# Nanobody recognition of a Pisolithus lectin domain

The target is a ricin B lectin domain-containing protein from Pisolithus.

Target sequence: MAITPGKYRIATALNRERSIGVDPRTNDAHKRVIVVPEDFPIQASLWRVDSTEADGVYLLSVLGADAVDTDAKVFANYGVDSQKWRIGTNSHPDGYFIRRVDNNLTWFLPETTDFTQVELKEHQIGIGKNFLFHFEPLVGDE

Starting nanobody, numbered sequentially like the target: QVQLQESGGGLVQAGGSLRLSCAASGSVLSDNPVGWYRQAPGKQREFVAISVEDFTIYAGSVKGRFTISRDNAKNTVYLQMNSLEPEDTAVYYCNVNYNRRLYWGQGTQVTVSA

A model of the two together, with the target as the first chain:
Amino acid sequence: MAITPGKYRIATALNRERSIGVDPRTNDAHKRVIVVPEDFPIQASLWRVDSTEADGVYLLSVLGADAVDTDAKVFANYGVDSQKWRIGTNSHPDGYFIRRVDNNLTWFLPETTDFTQVELKEHQIGIGKNFLFHFEPLVGDE
Amino acid sequence: QVQLQESGGGLVQAGGSLRLSCAASGSVLSDNPVGWYRQAPGKQREFVAISVEDFTIYAGSVKGRFTISRDNAKNTVYLQMNSLEPEDTAVYYCNVNYNRRLYWGQGTQVTVSA
């Protein structure tokens, strides 16, 4: 299923009540993409999904910072060019995978504890929920 | 076509102040993330200050001394630099993330003498 460009809350398939985002109050231009505490402001987990010319390939940002990876960890950085991400379901009932366009490294969440950083791991046959995320549209704020 | 031009740099003694300006062509600043970065000779470019929505972010070395602000009506972003130190000597660049593309100015030199 293609994702319609727009604004989304991203949740982990491990627990749909747990949001993925950043800590907006740290002094970092290179923010870790993490499981956000429930008391964080909504901007901390308000994602923007933009399409590209390639089907199934998107740009992701949160709080204006572009999602990128460094050393097999996902960050949201200011002051960098946008990175493309392949997002798809492959008929998985529990959500979407988010993967680099040039290899099999895929967003992976090891646990749902607050501040746990999203990592990249090689996607193997038999996708587990650690590799899956829900994109919940945010309406009415256009 | 987005063009950014920094100004306001120069030579100043330690303890002094400067205000940098970054004028943008068109109305590109609006709600887009804007920032100031700096690069000293032989060092990597480092972030100085970023403004996004209701949040401002400062590098630890400048927090409390520098203030980023913007005037969207004038399509200009500012960096007020107080209590300048020799370690602040660098070329300062502004940038904006507009339509998913990162645009940089050409930079303005700030030199802080002991």
């Amino acid at each position: 299923m293609a994702i319609t460009p727009g604004k989304y809350r991203i949740a982990t398939a491990l627990n749909r009540e747990r949001s993925i985002g950043v800590d907006p109050r740290t002094n970092d231009a290179h923010k870790r993409v993490i499981v956000v505490p429930e008391d964080f402001p909504i901007q901390a987990s308000l994602w923007r999904v933009d399409s590209t010319e390639a089907d199934g390939v998107y740009l992701l940002s949160v709080l204006g910072a572009d999602a990128v990876d460094t050393d097999a960890k996902v960050f949201a950085n200011y002051g960098v060019d946008s990175q493309k991400w392949r997002i798809g379901t492959n008929s998985h009932p529990d959500g979407y995978f988010i993967r680099r366009v040039d290899n099999n490294l895929t967003w992976f969440l090891p646990e749902t504890t607050d501040f746990t950083q999203v990592e990249l791991k090689e996607h193997q046959i038999g996708i587990g929920k650690n590799f899956l995320f829900h994109f919940e549209p945010l309406v009415g704020d256009e | 076509q987005v063009q950014l031009q920094e100004s306001g740099g120069g030579l100043v003694q330690a303890g002094g102040s400067l205000r940098l300006s970054c004028a943008a062509s068109g109305s590109v600043l609006s709600d887009n993330p804007v920032g100031w970065y700096r690069q000293a000779p032989g060092k990597q470019r480092e972030f100085v200050a970023i403004s996004v929505e209701d949040f401002t972010i400062y590098a630890g070395s400048v927090k409390g001394r520098f203030t980023i602000s913007r005037d969207n009506a004038k399509n200009t972003v500012y960096l007020q630099m107080n209590s300048l130190e020799p370690e602040d000597t660098a070329v300062y660049y502004c940038n904006v993330n507009y339509n998913r593309r990162l645009y940089w100015g050409q930079g303005t030199q700030v030199t802080v003498s002991a």

All structures and binding effects described here are computed, not measured.

## CDR3 and CDR2 around the target's Y78

The first design carries N95Q in the binder's CDR3, where the asparagine only grazes target G79. Predicted binding is improved, and this design becomes the incumbent, the best so far and the basis for further mutations. Q95 hydrogen-bonds to the backbone of target Y78, probably because its extra methylene brings the amide within reach.

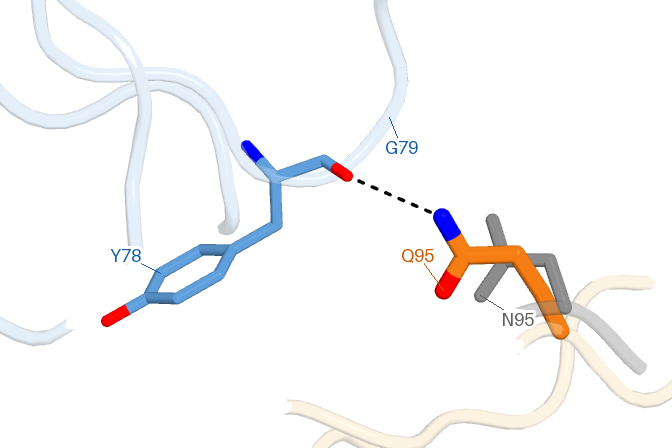
N95Q near target Y78 and G79, with the old side chain gray, the new one orange and target residues blue. Each close-up shows one of several predicted models, with close polar atoms joined by dashes; only those that persist from model to model count as bonds in the text.

The next design is I50M+R100M. In CDR2, I50 rests against target A29 and Y78; in CDR3, R100 forms salt bridges with target D50 and D66 and hydrogen bonds to S61 and the R48 backbone. Predicted binding is greatly reduced. The complex cannot be modelled reliably, so contacts cannot show which methionine is responsible.

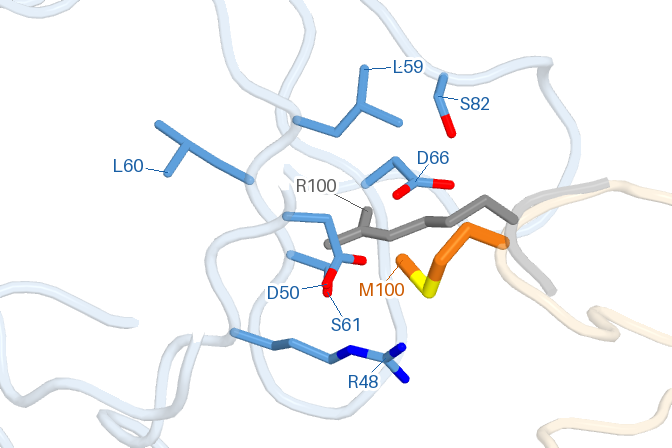
R100M overlaid on the earlier pose, near target R48, D50, L59, S61 and D66.

F55Y+N97K alters both loops. F55 lies against target P24, P41, Q43 and L63, while N97 only skims G64 and D66. The pair improves predicted binding and enters the incumbent. Y55 hydrogen-bonds to target K31 and the P24 backbone while keeping nonpolar contacts, and K97 forms a salt bridge with target D66 and a hydrogen bond to the V80 backbone. Both supply plausible polar anchors, though their contributions cannot be separated.

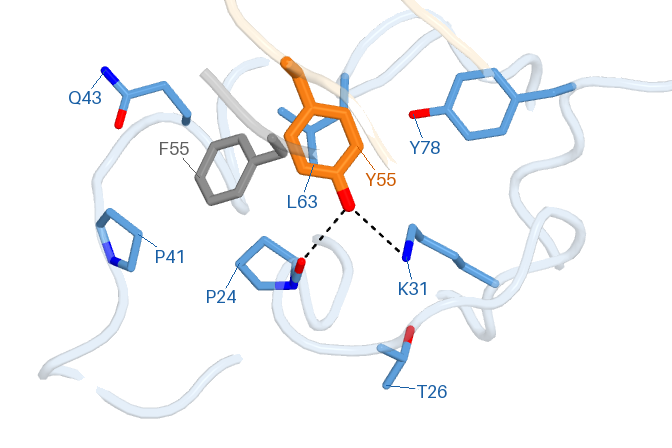
F55Y among target P24, K31, Q43, L63 and Y78.

V52Y enlarges a CDR2 residue that touches only target G64. Predicted binding is improved, and the tyrosine is kept. Its ring covers both target L63 and G64, while binder P33 and I57 regain contact with target Y78 and N27, respectively. A broad ring probably suits the surface left open by a glycine.

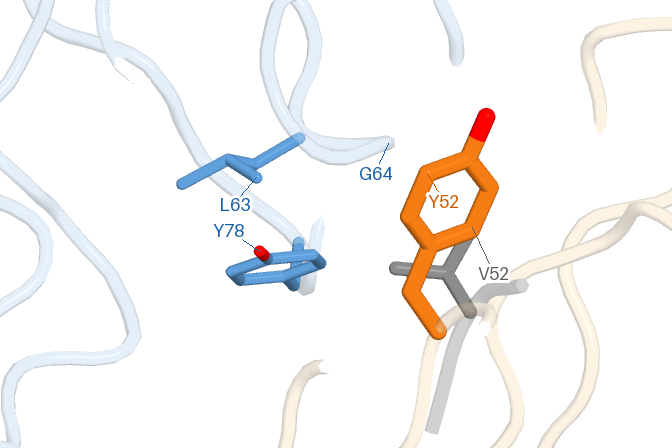
V52Y beside target L63, G64 and Y78.

## The edge along the target's N27 loop

I57L moves the branch point of a CDR2 side chain that contacts target N27 and Y78. Predicted binding is essentially unchanged, so the incumbent stands. Leucine keeps both partners and adds target K31, but binder Y55 no longer leans on that lysine and I50 leaves target A29. The gains and losses appear to cancel.

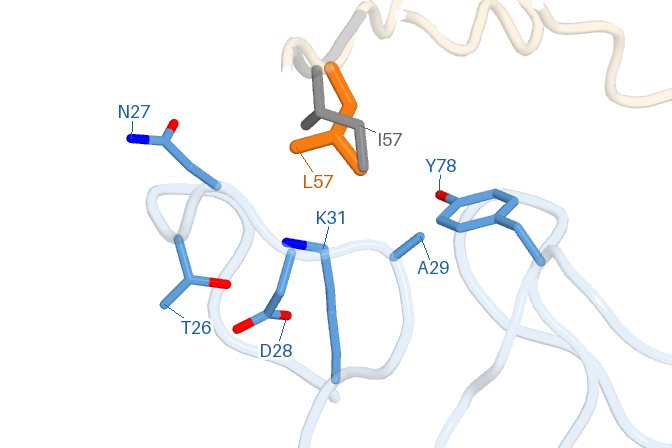
I57L near target N27, K31 and Y78.

P33T+I57H changes the same isoleucine along with a CDR1 proline that touches target Y78. This combination reduces predicted binding and is set aside. T33 keeps Y78 and hydrogen-bonds to the target's G64 backbone. H57 bonds to the target's D28 backbone but gives up Y78, and binder Y55 loses packing against target P24 and K31. The new hydrogen bonds may not repay that lost packing.

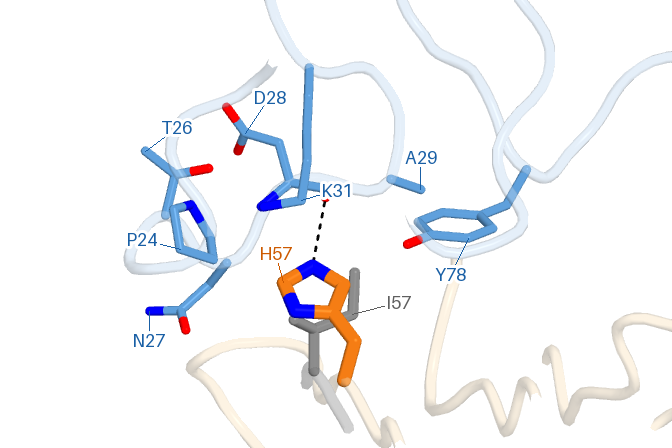
I57H near target N27, D28, K31 and Y78.

## CDR3 along target residues 79 to 82

R100Q removes a positive charge. In the incumbent, R100 has lost its earlier salt bridges: it lies against target T52, L59 and S82, near the like-charged K84, and shares a backbone hydrogen bond with S82. Predicted binding is about the same, and the mutation is not kept. Glutamine preserves the L59 and S82 interactions, suggesting that arginine's charge offers little net benefit here.

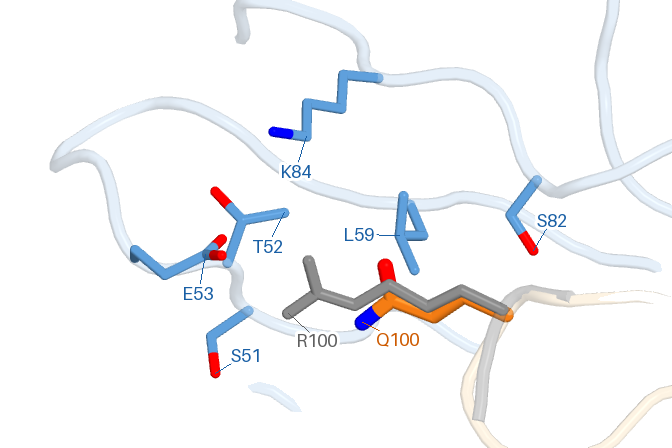
R100Q near target T52, L59, S82 and K84.

L102H replaces a CDR3 leucine that nestles against target G79 and V80 and hydrogen-bonds through its backbone to D81. The result is reduced predicted binding. Histidine retains those contacts and adds bonds to the target's V80 and D81 backbone, while binder K97 loses one to the N77 backbone. Burying a polar ring here may cost more than its bonds return.

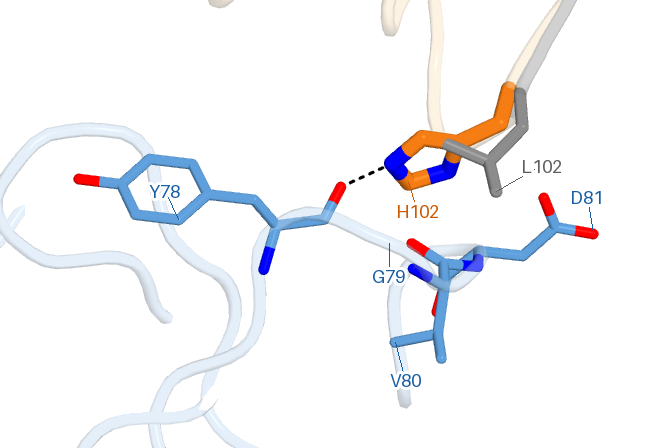
L102H beside target G79, V80 and D81.

Y58S+L102K changes that leucine together with a CDR2 tyrosine in faint contact with target N27. Predicted binding is reduced, leaving the incumbent in place. S58 remains marginal. K102 trades the leucine's packing for a salt bridge with target D66 and a bond to the G79 backbone, and binder K97 loses its bonds to the target's N77 and V80 backbone. The lysines may compete, although an effect of Y58S cannot be excluded.

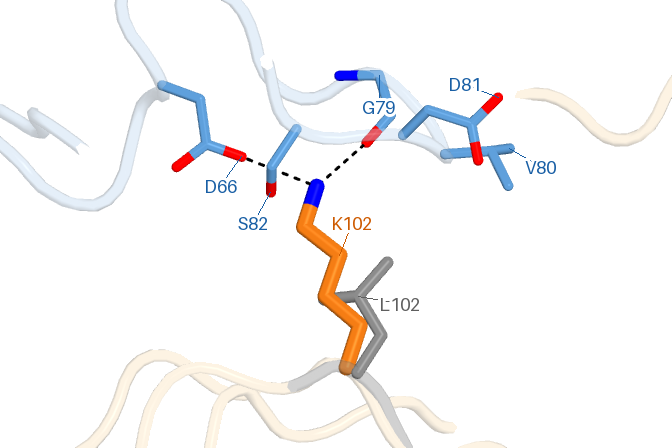
L102K near target D66, G79 and V80, with the old binder overlaid on the new pose.

## CDR2 over the target's L63

Y52R+Y55F alters two tyrosines. Y52 covers target L63 and G64; Y55 contacts target P24, K31 and L63 and hydrogen-bonds to the first two. Predicted binding is sharply reduced, and no dependable pose emerges. Placing a charge over a leucine and deleting a bonded hydroxyl are both plausible causes, but neither can be confirmed.

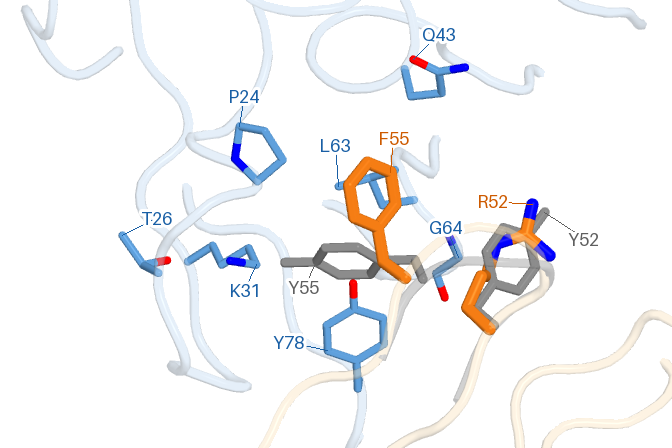
Y52R+Y55F near target P24, K31, L63 and G64.

Y52S+Y55L substitutes smaller residues for the same two rings, which share target L63. Here too, predicted binding is greatly reduced. S52 bonds to the target's L63 backbone and touches Y78, while L55 keeps only L63, losing P24 and K31. The smaller side chains probably cannot replace the tyrosines' surface and polar anchoring.

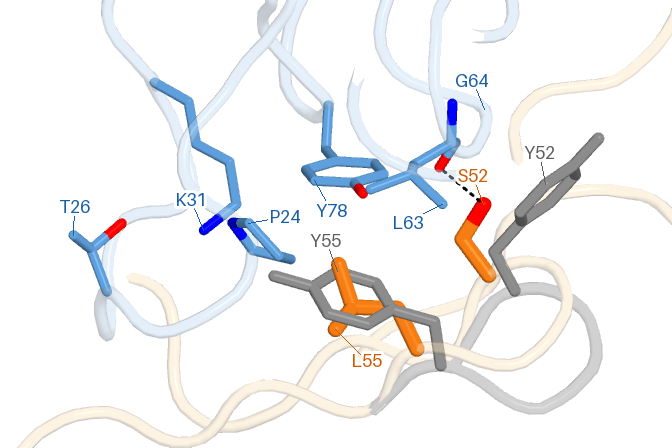
Y52S+Y55L near target P24, K31, L63, G64 and Y78.

## CDR1 and its flanking loops

P33T+R100G changes the proline touching target Y78 and the arginine lying along target T52, L59 and S82. Predicted binding is improved, making this the incumbent. T33 adds a hydrogen bond to the target's G64 backbone, and G100 keeps the backbone bond with S82. Binder E53 gains a salt bridge with target K7, and the binder's D31 backbone bonds to target R48. Both contacts also appear with P33T+I57H, so they probably follow the threonine, and histidine may explain that earlier setback. Still, neither mutation here is tested alone.

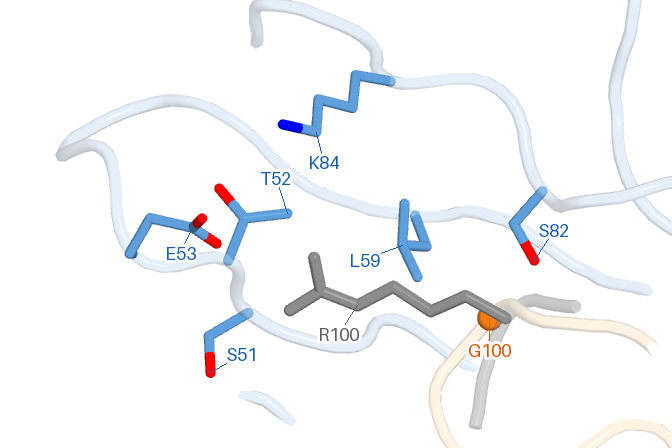
R100G near target T52, L59, S82 and K84.

In T33Q+Y55R, the outgoing threonine engages target G64 and Y78, and the tyrosine contacts target L63 and hydrogen-bonds to P24, T26 and K31. A large reduction in predicted binding follows. Q33 keeps the G64 bond but leaves Y78, and R55 merely brushes target Q43. Losing the tyrosine's network is a likely cause, and arginine may be poorly suited to a site beside target K31.

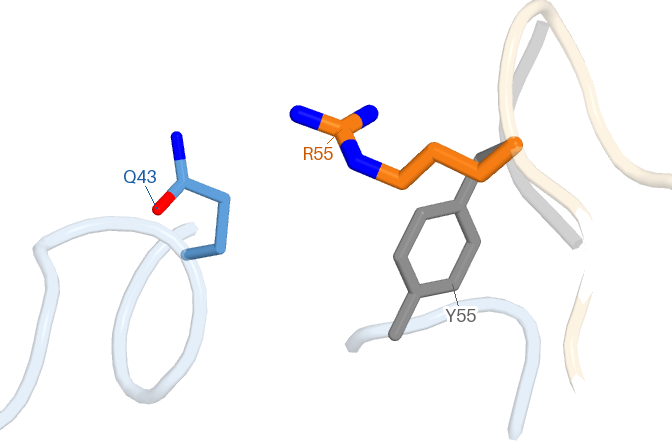
Y55R near target Q43, with the old binder overlaid on the new pose.

D31Q+I50W changes a CDR1 aspartate whose backbone bonds to target R48 and an isoleucine touching target Y78. Predicted binding is reduced, and the pair is dropped. Q31 keeps the backbone bond, and W50 spreads across target A29, Y78 and G79. These contacts do not explain the loss; crowding by tryptophan or removal of a negative charge near R48 might.

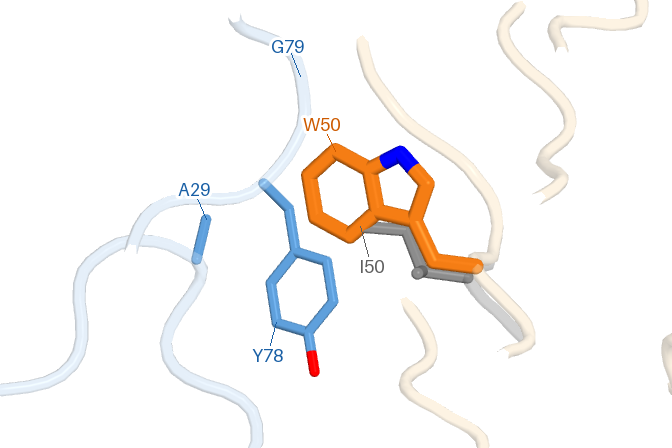
I50W beside target A29, Y78 and G79.

Y55F+G100K removes the hydroxyl from the tyrosine bonded to target P24, T26 and K31, and replaces the glycine bonded to target S82. Predicted binding is strongly reduced. F55 preserves the ring's packing but none of its hydrogen bonds. K100 lies against target D50 and L59 and bonds to the S51 backbone instead of S82. The links to target K7 and R48 also vanish, so the damage may come from both sites.

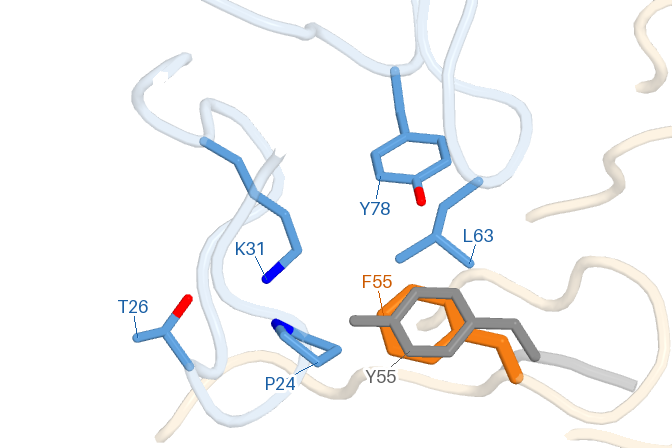
Y55F near target P24, T26, K31 and L63.

## What the target wants

The best design carries P33T+V52Y+F55Y+N95Q+N97K+R100G. Its predicted binding is greatly improved over the start, and its interface is modelled with confidence.

Final sequence: QVQLQESGGGLVQAGGSLRLSCAASGSVLSDNTVGWYRQAPGKQREFVAISYEDYTIYAGSVKGRFTISRDNAKNTVYLQMNSLEPEDTAVYYCQVKYNGRLYWGQGTQVTVSA

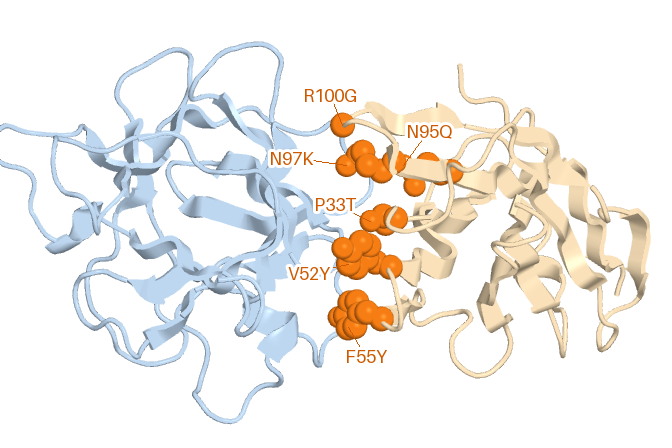
The final complex, with the target pale blue, the binder pale orange and the changed side chains as orange spheres.

The predictions favor tyrosines at binder positions 52 and 55, one covering target L63 and G64, the other combining packing with hydrogen bonds to P24, T26 and K31. Every design that replaces Y55 fares far worse, though always with a second mutation. Around target Y78, they favor threonine at binder position 33, isoleucine at 50, and isoleucine or leucine at 57.

In CDR3, they favor lysine at 97 opposite target D66 and leucine at 102 against target G79 and V80. Glutamine at 95 helps on its own, although its Y78 bond is not among the final contacts. Position 100 appears to need its backbone bond to target S82 more than a side chain.

The predictions argue against shrinking the two tyrosines or replacing them with arginine, against polar residues at 102 and, less certainly, against methionine or tryptophan at 50 and histidine at 57. Extra hydrogen bonds tend not to pay when they displace existing packing or neighboring bonds.